Client: The target is an XdhC family protein from Chloroflexota: MSEFLQVTQAAIEEIEAGRTACLATVVRARGSAPRHLGARMLVLGSGDIRGTIGGGTLEHRVIEDALKLLSNGNKELKNYVFDPNGRSGSVGLCGGAVDILMEVLRPNPTLLIVGAGHIAKPLAKIAAILEMRVVVIDDRNDWANSDRFPDADSIYIVDYEEASETLGPIPESINSSTYVVITTWGYDLPALEQALAANPAFISLVASPSKARELFRRLIENDVEPATLRQVYTPAGLDIGAESPAEVALSILAEIIGVQRGASGIALREQRGEMLKQLLK

The starting binder is a 68-residue minibinder: MSEPVTREERKEIFREFRAIVDPFPPSEWEVFDAQHEAMRRAETLEEMLAALREAQREAARLERERRR

Here is the predicted structure of the unmutated complex.
């Protein structure tokens, strides 16, 4: 497999694992043979690399710049001039320069559905249309399976012990790209405990207000800081008068998009329709 | 003297209870909260089965109301 294909495969693997990486590509080279043009290097969050752009001082500088870009950027085109400072001898590319395009590659957001019931089915379908990675969890094999969830990227059976209210560890990495929706009625407490401990991008709990209050009370008794419970979206979804499982699922995913984008969820007619309102008075 | 409920019996009865609740919209799930709490507190098989029977009665009532 060519180095180009190896770097491309490594990039795909990082993204599919839910991690970000920076891809550095030499897009112009001066004073150097074409052997640097098109060279690629993947920089991982750890600082580890796959591939090369020629080694030496250039490579170290690009790794540093890529790590900065991973923190709070998307892409940068940067010029690097080869400088023999601090060393006698010739420049690596014969006194040339390279332009390097650095691109941050980010995973698609993950929808983690805890509970494979009737709301979970349309949640998974709509989330797949939205290009989210879909993960489904339940303790029941006849509910969490590929026949019921053909759009799920992963389906896990996690043991639940009712007598002790103990849920086995969710085998999916929950991180800042994960949007958790708890649709299970029966083991919502331990599911919520695992989600809160993992600090995901979003937590939604499908529960009545009275059930949610009782769950929060029990979590506080279990030493969960009350301030961390403010991140839990419950009742779940935007108020669209949802009744059916599909309508509830739609309302939840609309809420998720609003949170992703920092939007109000208020109808555009109310927010931006003033000109028409004045005309029609 | 009621027999103590076994872990396997609790698991089976709870699974039946979830199957009763699952088809209803979330707005109606709180109807079953009392039976869920009764199952949590239950120490005997009869207490577990009594909670399940009550859940079945509530489900039947809700189904009749939806068909009216």
């Amino acid at each position: 497999m060519s180095e180009f294909l190896q770097v491309t495969q490594a990039a795909i693997e990082e993204i599919e694992a839910g991690r970000t990486a920076c891809l550095a590509t030499v897009v112009r080279a001066r004073g150097s043979a074409p052997r640097h043009l098109g060279a690629r290097m993947l920089v991982l969050g750890s600082g580890d690399i796959r591939g090369t752009i020629g080694g030496g001082t250039l490579e170290h500088r690009v790794i540093e710049d890529a790590l900065k870009l991973l923190s709070n950027g998307n892409k940068e085109l940067k010029n690097y001039v080869f400088d023999p400072n601090g060393r006698s001898g010739s420049v690596g590319l014969c006194g040339g320069a390279v332009d390097i395009l650095m691109e941050v590659l980010r995973p698609n957001p993950t929808l983690l559905i805890v509970g494979a019931g009737h709301i979970a089915k349309p949640l998974a379908k709509i989330a797949a249309i939205l290009e989210m990675r879909v993960v489904v969890i339940d303790d029941r094999n006849d509910w969490a399976n590929s026949d019921r969830f053909p759009d799920a990227d992963s389906i896990y059976i996690v043991d639940y012990e009712e007598a002790s209210e103990t849920l086995g560890p969710i085998p999916e990495s929950i991180n800042s790209s994960t949007y958790v929706v708890i649709t299970t009625w029966g083991y919502d407490l331990p599911a919520l405990e695992q989600a809160l401990a993992a600090n995901p991008a979003f937590i939604s709990l499908v529960a009545s207000p009275s059930k949610a209050r009782e769950l929060f009370r029990r979590l506080i008794e279990n030493d969960v800081e009350p301030a961390t419970l403010r991140q839990v979206y419950t009742p779940a979804g935007l108020d669209i008068g949802a009744e059916s499982p599909a309508e509830v699922a739609l309302s939840i995913l609309a809420e998720i998009i609003g949170v992703q984008r920092g939007a109000s969820g208020i109808a555009l007619r109310e927010q931006r329709g003033e000109m028409l309102k004045q005309l029609l008075k | 003297m009621s027999e103590p409920v076994t872990r396997e019996e609790r698991k089976e009865i709870f699974r039946e209870f979830r199957a009763i609740v699952d088809p209803f919209p979330p707005s109606e799930w709180e109807v079953f909260d009392a039976q869920h709490e009764a199952m949590r507190r239950a120490e005997t098989l009869e207490e577990m089965l009594a909670a399940l029977r009550e859940a079945q009665r509530e489900a039947a009532r809700l189904e009749r109301e939806r068909r009216r």

Where do they meet?

Consultant: The binder's first two helices flank target Trp185. Helix 1 faces an acidic stretch including Asp138, Asp139 and Glu162; helix 2 reaches Ile119, Val206 and Ser208. Residues numbered above 100 are the target's, the rest the binder's. All structures and effects here are computed predictions of the interface, not measurements.

Client: Phe14 in helix 1 rests against target Tyr160, Glu162 and Gly186. What does methionine in its place do?

Consultant: It impairs predicted binding. Met14 keeps only Glu162, so a flexible chain probably covers this surface less well than a ring. The parent sequence stays.

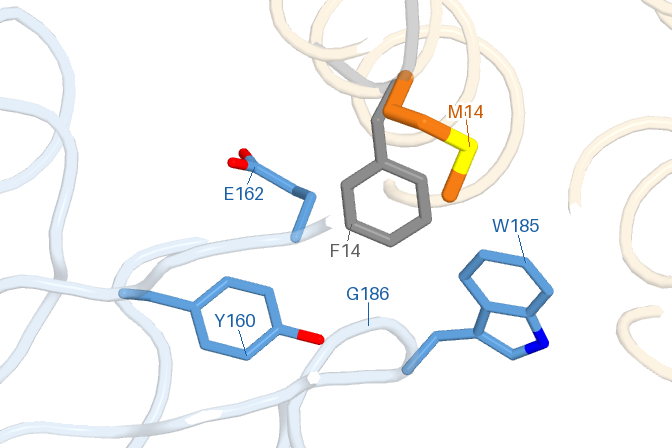
Methionine in place of Phe14 near target Tyr160, Glu162 and Gly186, with the old side chain gray, the new orange and target residues blue. In every panel, a dashed line is a polar contact in that particular model; the description keeps to bonds found in a majority of the models.

Client: Trp29 in helix 2 contacts target Ile119, Trp185 and Val206. Is glutamate there a gain or a loss?

Consultant: Seemingly a large loss, with no reliable placement predicted. A charge presumably suits this hydrophobic patch poorly.

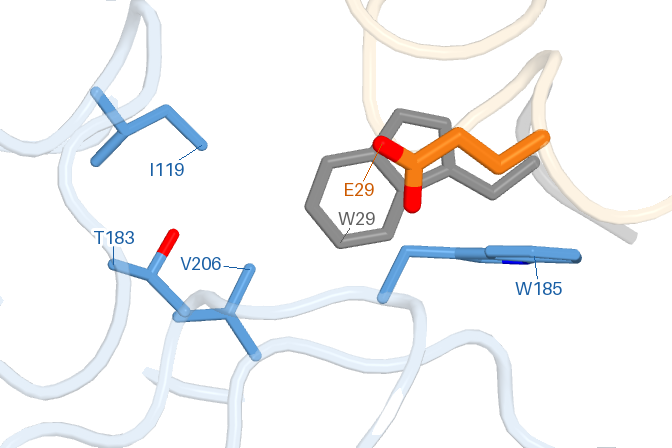
Glutamate in place of Trp29, near target Ile119, Trp185 and Val206.

Client: Arg18 forms salt bridges with target Asp138 and Asp139 and lies against Arg140, Trp185 and Tyr187. Is asparagine in its place likely to be harmful?

Consultant: Yes, likely very harmful; the modelled pose becomes uncertain. Asparagine probably lacks both the reach and the charge to engage those aspartates.

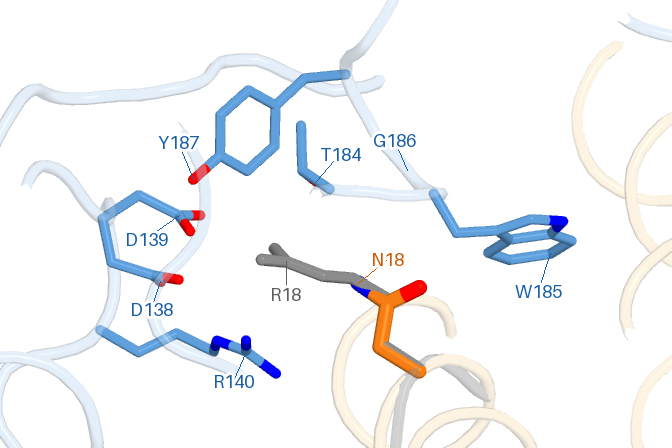
Asparagine in place of Arg18, overlaid on the earlier pose near target Asp138, Asp139 and Trp185.

Client: Explain alanine in place of Val21, leucine in place of Glu28 and tyrosine in place of Trp29. Val21 touches target Trp185, Glu28 has no stable contact, and Trp29 covers the hydrophobic patch.

Consultant: They enhance predicted binding, giving a new parent sequence. Ala21 retains Trp185, Leu28 stays out of contact, and Tyr29 meets Trp185, Val206 and Ala207. Asp22 gains hydrogen bonds to target His118. Smaller side chains may let the binder settle differently, but no single mutation can take the credit.

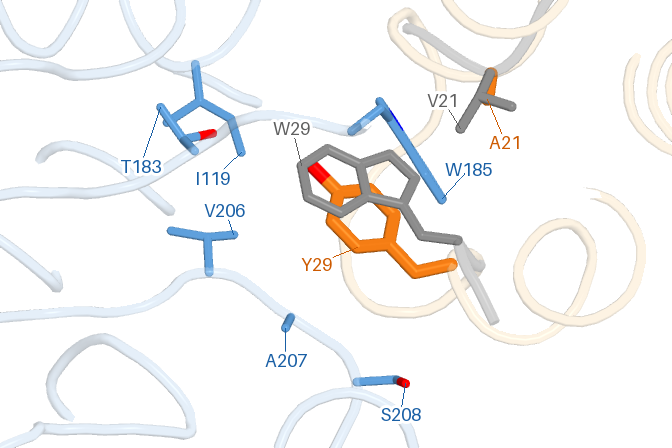
Tyrosine in place of Trp29 and alanine in place of Val21, near target Trp185, Val206 and Ala207.

Client: Ala21 and Phe32 touch target Trp185, while Asp33 hydrogen-bonds to Ser208 and contacts Lys211. Are arginine, methionine and threonine in their respective places a gain or a loss?

Consultant: Seemingly a heavy loss, leaving no dependable predicted pose. Crowding by arginine, the missing ring or a broken hydrogen bond could each contribute.

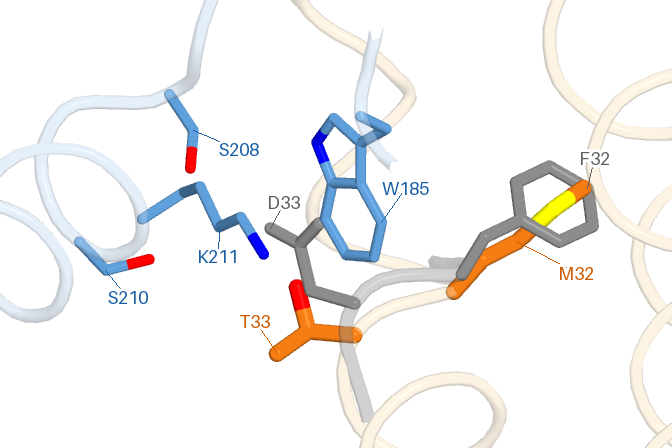
Threonine in place of Asp33 and methionine in place of Phe32, near target Trp185, Ser208 and Lys211.

Client: Pro25, in the loop between these helices, touches target Glu243. Is lysine there likely to hurt?

Consultant: Yes, the design is predicted to bind less well. Lys25 reaches Ile119, Thr183, Trp185 and Val206, hydrogen-bonding to the backbone of Thr184 and Val206. Burying a charge and losing proline's rigidity may outweigh those contacts.

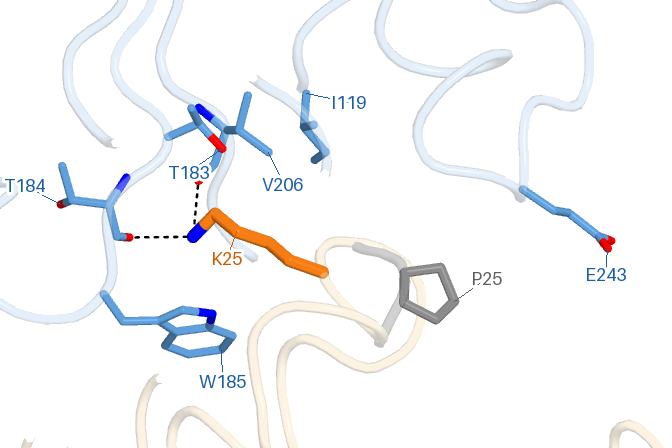
Lysine in place of Pro25, near target Ile119, Trp185, Val206 and Glu243.

Client: His36 in helix 2 hydrogen-bonds to target Lys211 and the Trp185 backbone. What does phenylalanine in its place do?

Consultant: It enhances predicted binding and joins the parent sequence. Phe36 lies against both residues, suggesting that nonpolar contact with the tryptophan and lysine's carbon chain is worth more than those hydrogen bonds. Arg15 also gains a salt bridge to target Asp139.

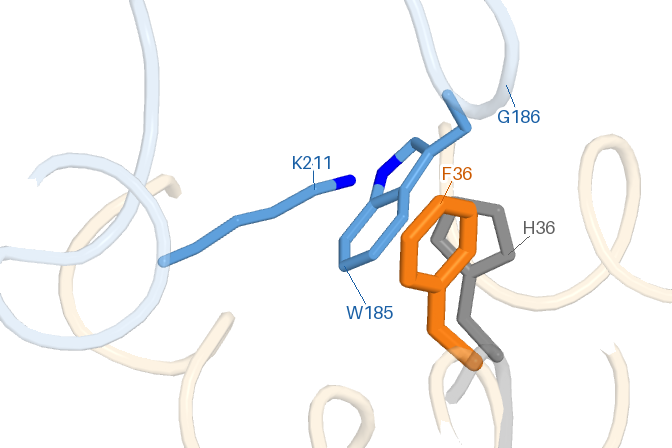
Phenylalanine in place of His36, near target Trp185 and Lys211.

Client: Gain or loss for alanine in place of Phe14 and Arg67, with lysine in place of Pro25? Phe14 touches target Glu162, Pro25 touches Glu243, and Arg67 has no regular partner.

Consultant: Seemingly a large loss; the predicted placement is unreliable. The mutations at 14 and 25 are plausible causes, since both positions have already proved sensitive.

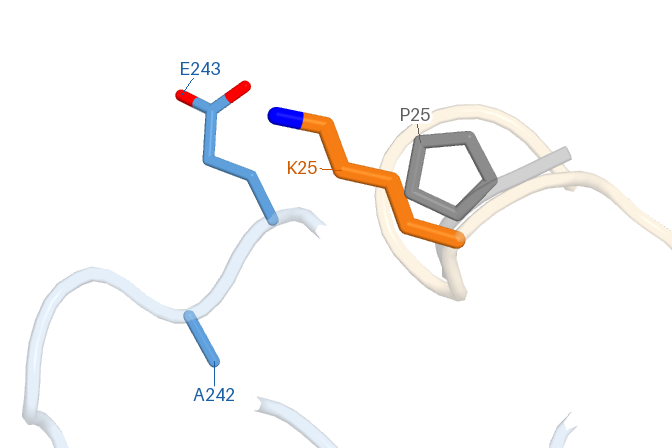
Lysine in place of Pro25, near target Ala242 and Glu243.

Client: Arg40 in helix 2 forms a salt bridge with target Glu165 but sits against the like-charged Arg218. Is glutamine in its place harmful?

Consultant: Yes, likely very harmful in the model. Gln40 only grazes both, and Arg15 and Arg18 each lose a salt bridge. Pairing with Glu165 apparently matters more than relieving the repulsion.

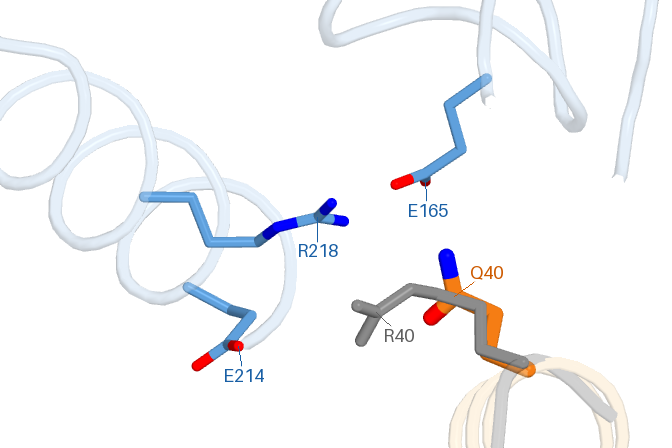
Glutamine in place of Arg40, near target Glu165 and Arg218.

Client: Explain arginine in place of Ala19, which brushes target Trp143, with glutamate in place of Ala34, which has no consistent contact.

Consultant: Predicted binding improves, and both enter the parent sequence. Arg19 still only brushes Trp143, and Glu34 finds no partner. Lys11 gains a salt bridge to target Glu162 and a hydrogen bond to the Tyr160 backbone, so the benefit may be indirect.

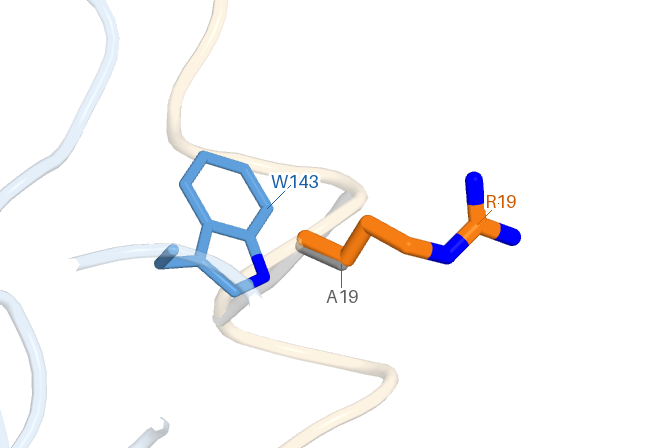
Arginine in place of Ala19, near target Trp143.

Client: In this parent, Pro25 still touches target Glu243. Is lysine there, on its own, a gain or a loss?

Consultant: A large predicted loss. Lys25 again enters the patch around Ile119, Trp185 and Val206, while Lys11 loses its bond to Tyr160. Accommodating the lysine may disturb helix 1.

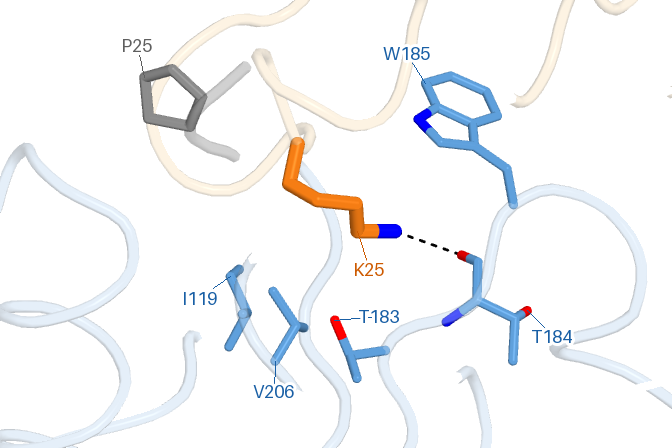
Lysine in place of Pro25, with the old binder overlaid on the new pose near target Ile119, Trp185 and Val206.

Client: Is that mutation harmful alongside aspartate in place of Ser2 and alanine in place of Arg67, two terminal residues without lasting target contacts?

Consultant: Yes, predicted binding falls sharply. Asp2 and Ala67 remain unengaged. Lys25 bonds to the backbone of target Thr184 and Val206, but Lys11 loses its hydrogen bond and salt bridge. The lysine at 25 is the likeliest cause.

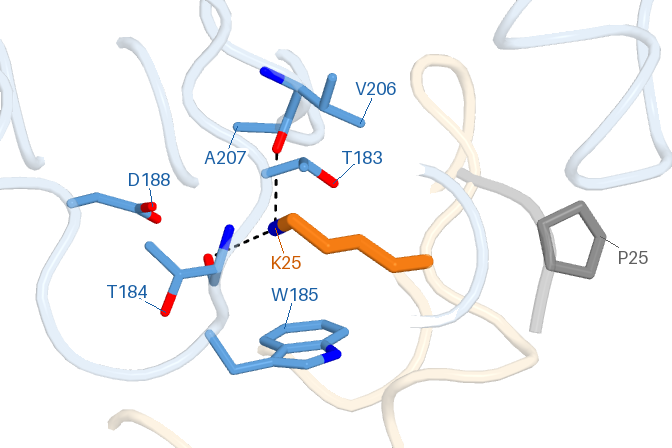
Lysine in place of Pro25, with the old binder overlaid on the new pose near target Thr184, Trp185 and Val206.

Client: Lys11 pairs with target Glu162 and the Tyr160 backbone. What does isoleucine in its place do?

Consultant: It greatly impairs predicted binding, and the pose is no longer trustworthy. Isoleucine's side chain can make neither polar interaction, which probably unmoors this end of helix 1.

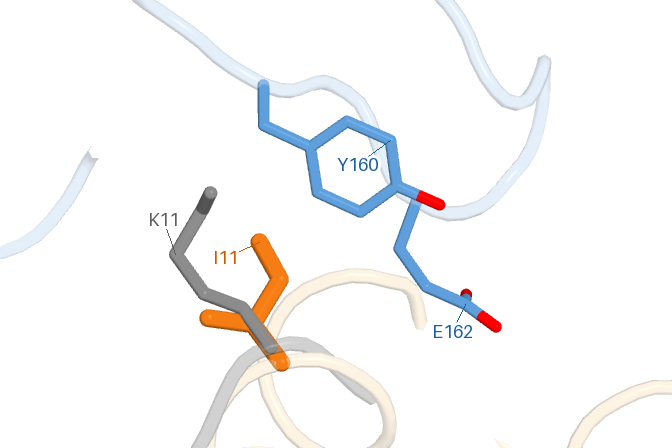
Isoleucine in place of Lys11, near target Tyr160 and Glu162.

Client: Gln35 in helix 2 has no persistent target contact. Is leucine there a gain or a loss?

Consultant: Seemingly a large loss in predicted binding. Leu35 makes no lasting contact either. Arg7 and Arg10 lose some contact with target Glu161 to Ala163, but the contacts don't reveal why.

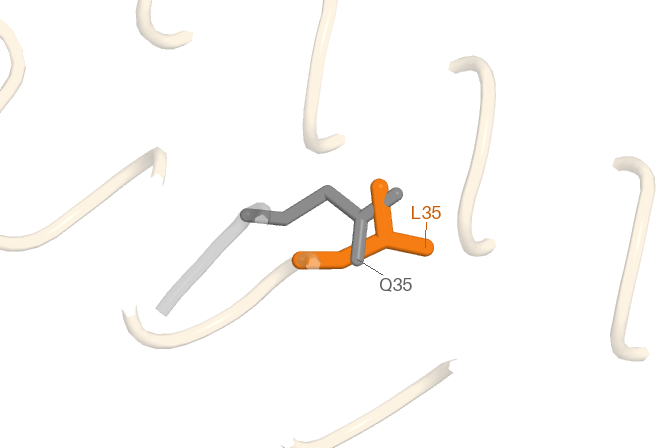
Leucine in place of Gln35, with no target residue close enough to draw.

Client: Is arginine in place of the unengaged Glu3 likely to hurt, combined with lysine in place of Pro25 beside target Glu243?

Consultant: Yes, a steep decline is predicted. Arg3 finds no partner, Lys25 occupies the hydrophobic patch, and Lys11 again loses Tyr160. This resembles the design with Lys25 alone, so Arg3 apparently offers no rescue.

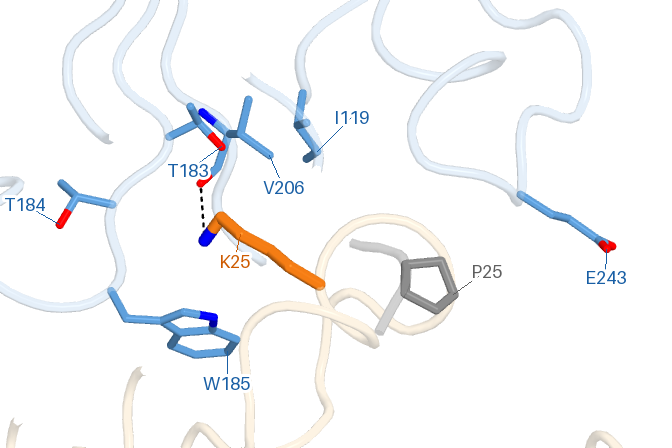
Lysine in place of Pro25, near target Ile119, Trp185, Val206 and Glu243.

Client: Explain alanine in place of Met48, a helix 3 residue with no regular target contact.

Consultant: It strongly impairs predicted binding. Ala48 also stays clear of the target, yet Arg15 loses its bonds to target Asp139. Methionine may support the helical bundle, though the contacts cannot establish that.

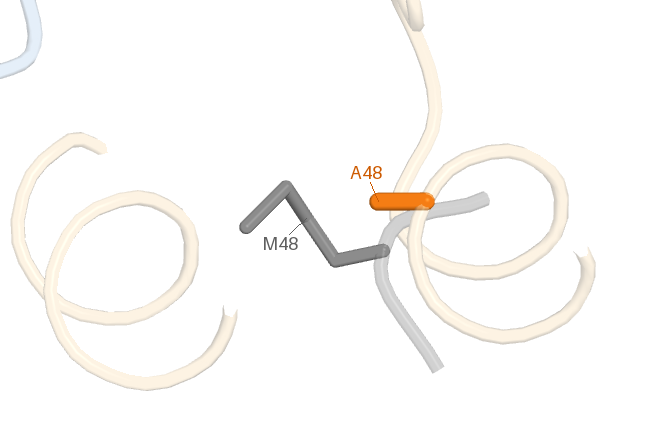
Alanine in place of Met48, with no target residue close enough to draw.

Client: Which design is best overall?

Consultant: The parent sequence carrying Arg19, Ala21, Leu28, Tyr29, Glu34 and Phe36. Its modelled interface is confident, and it is predicted to bind far better than the start: MSEPVTREERKEIFREFRRIADPFPPSLYEVFDEQFEAMRRAETLEEMLAALREAQREAARLERERRR

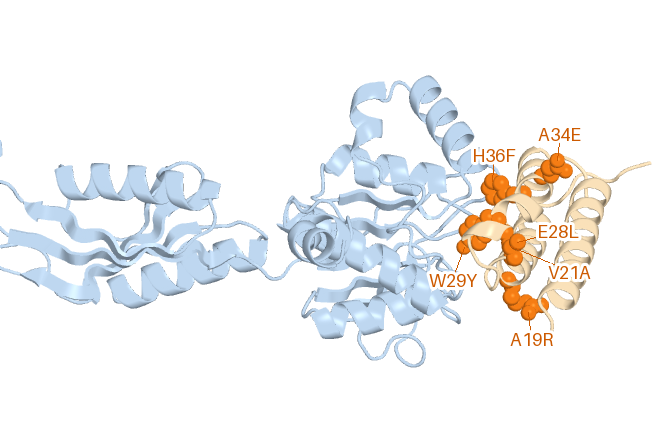
The final complex, with the target pale blue, the binder pale orange and side chains that differ from the start as orange spheres.

Client: What does this target want from a binder?

Consultant: The predictions favor a nonpolar surround for target Trp185, supplied by Phe17, Ala21, Tyr29, Phe32 and Phe36, with Phe14 beside Glu162. They also favor long, positive side chains facing the target's acids: Lys11 at Glu162, Arg18 at Asp138 and Asp139, and Arg40 at Glu165. Asp22 and Asp33 add hydrogen bonds to target His118 and Ser208, though neither is tested alone.

They argue against putting charge into the Ile119 and Val206 patch from positions 25 or 29, and against neutralizing those positive anchors. They also favor keeping Pro25, and leaving Gln35 and Met48 alone even though neither holds on to the target.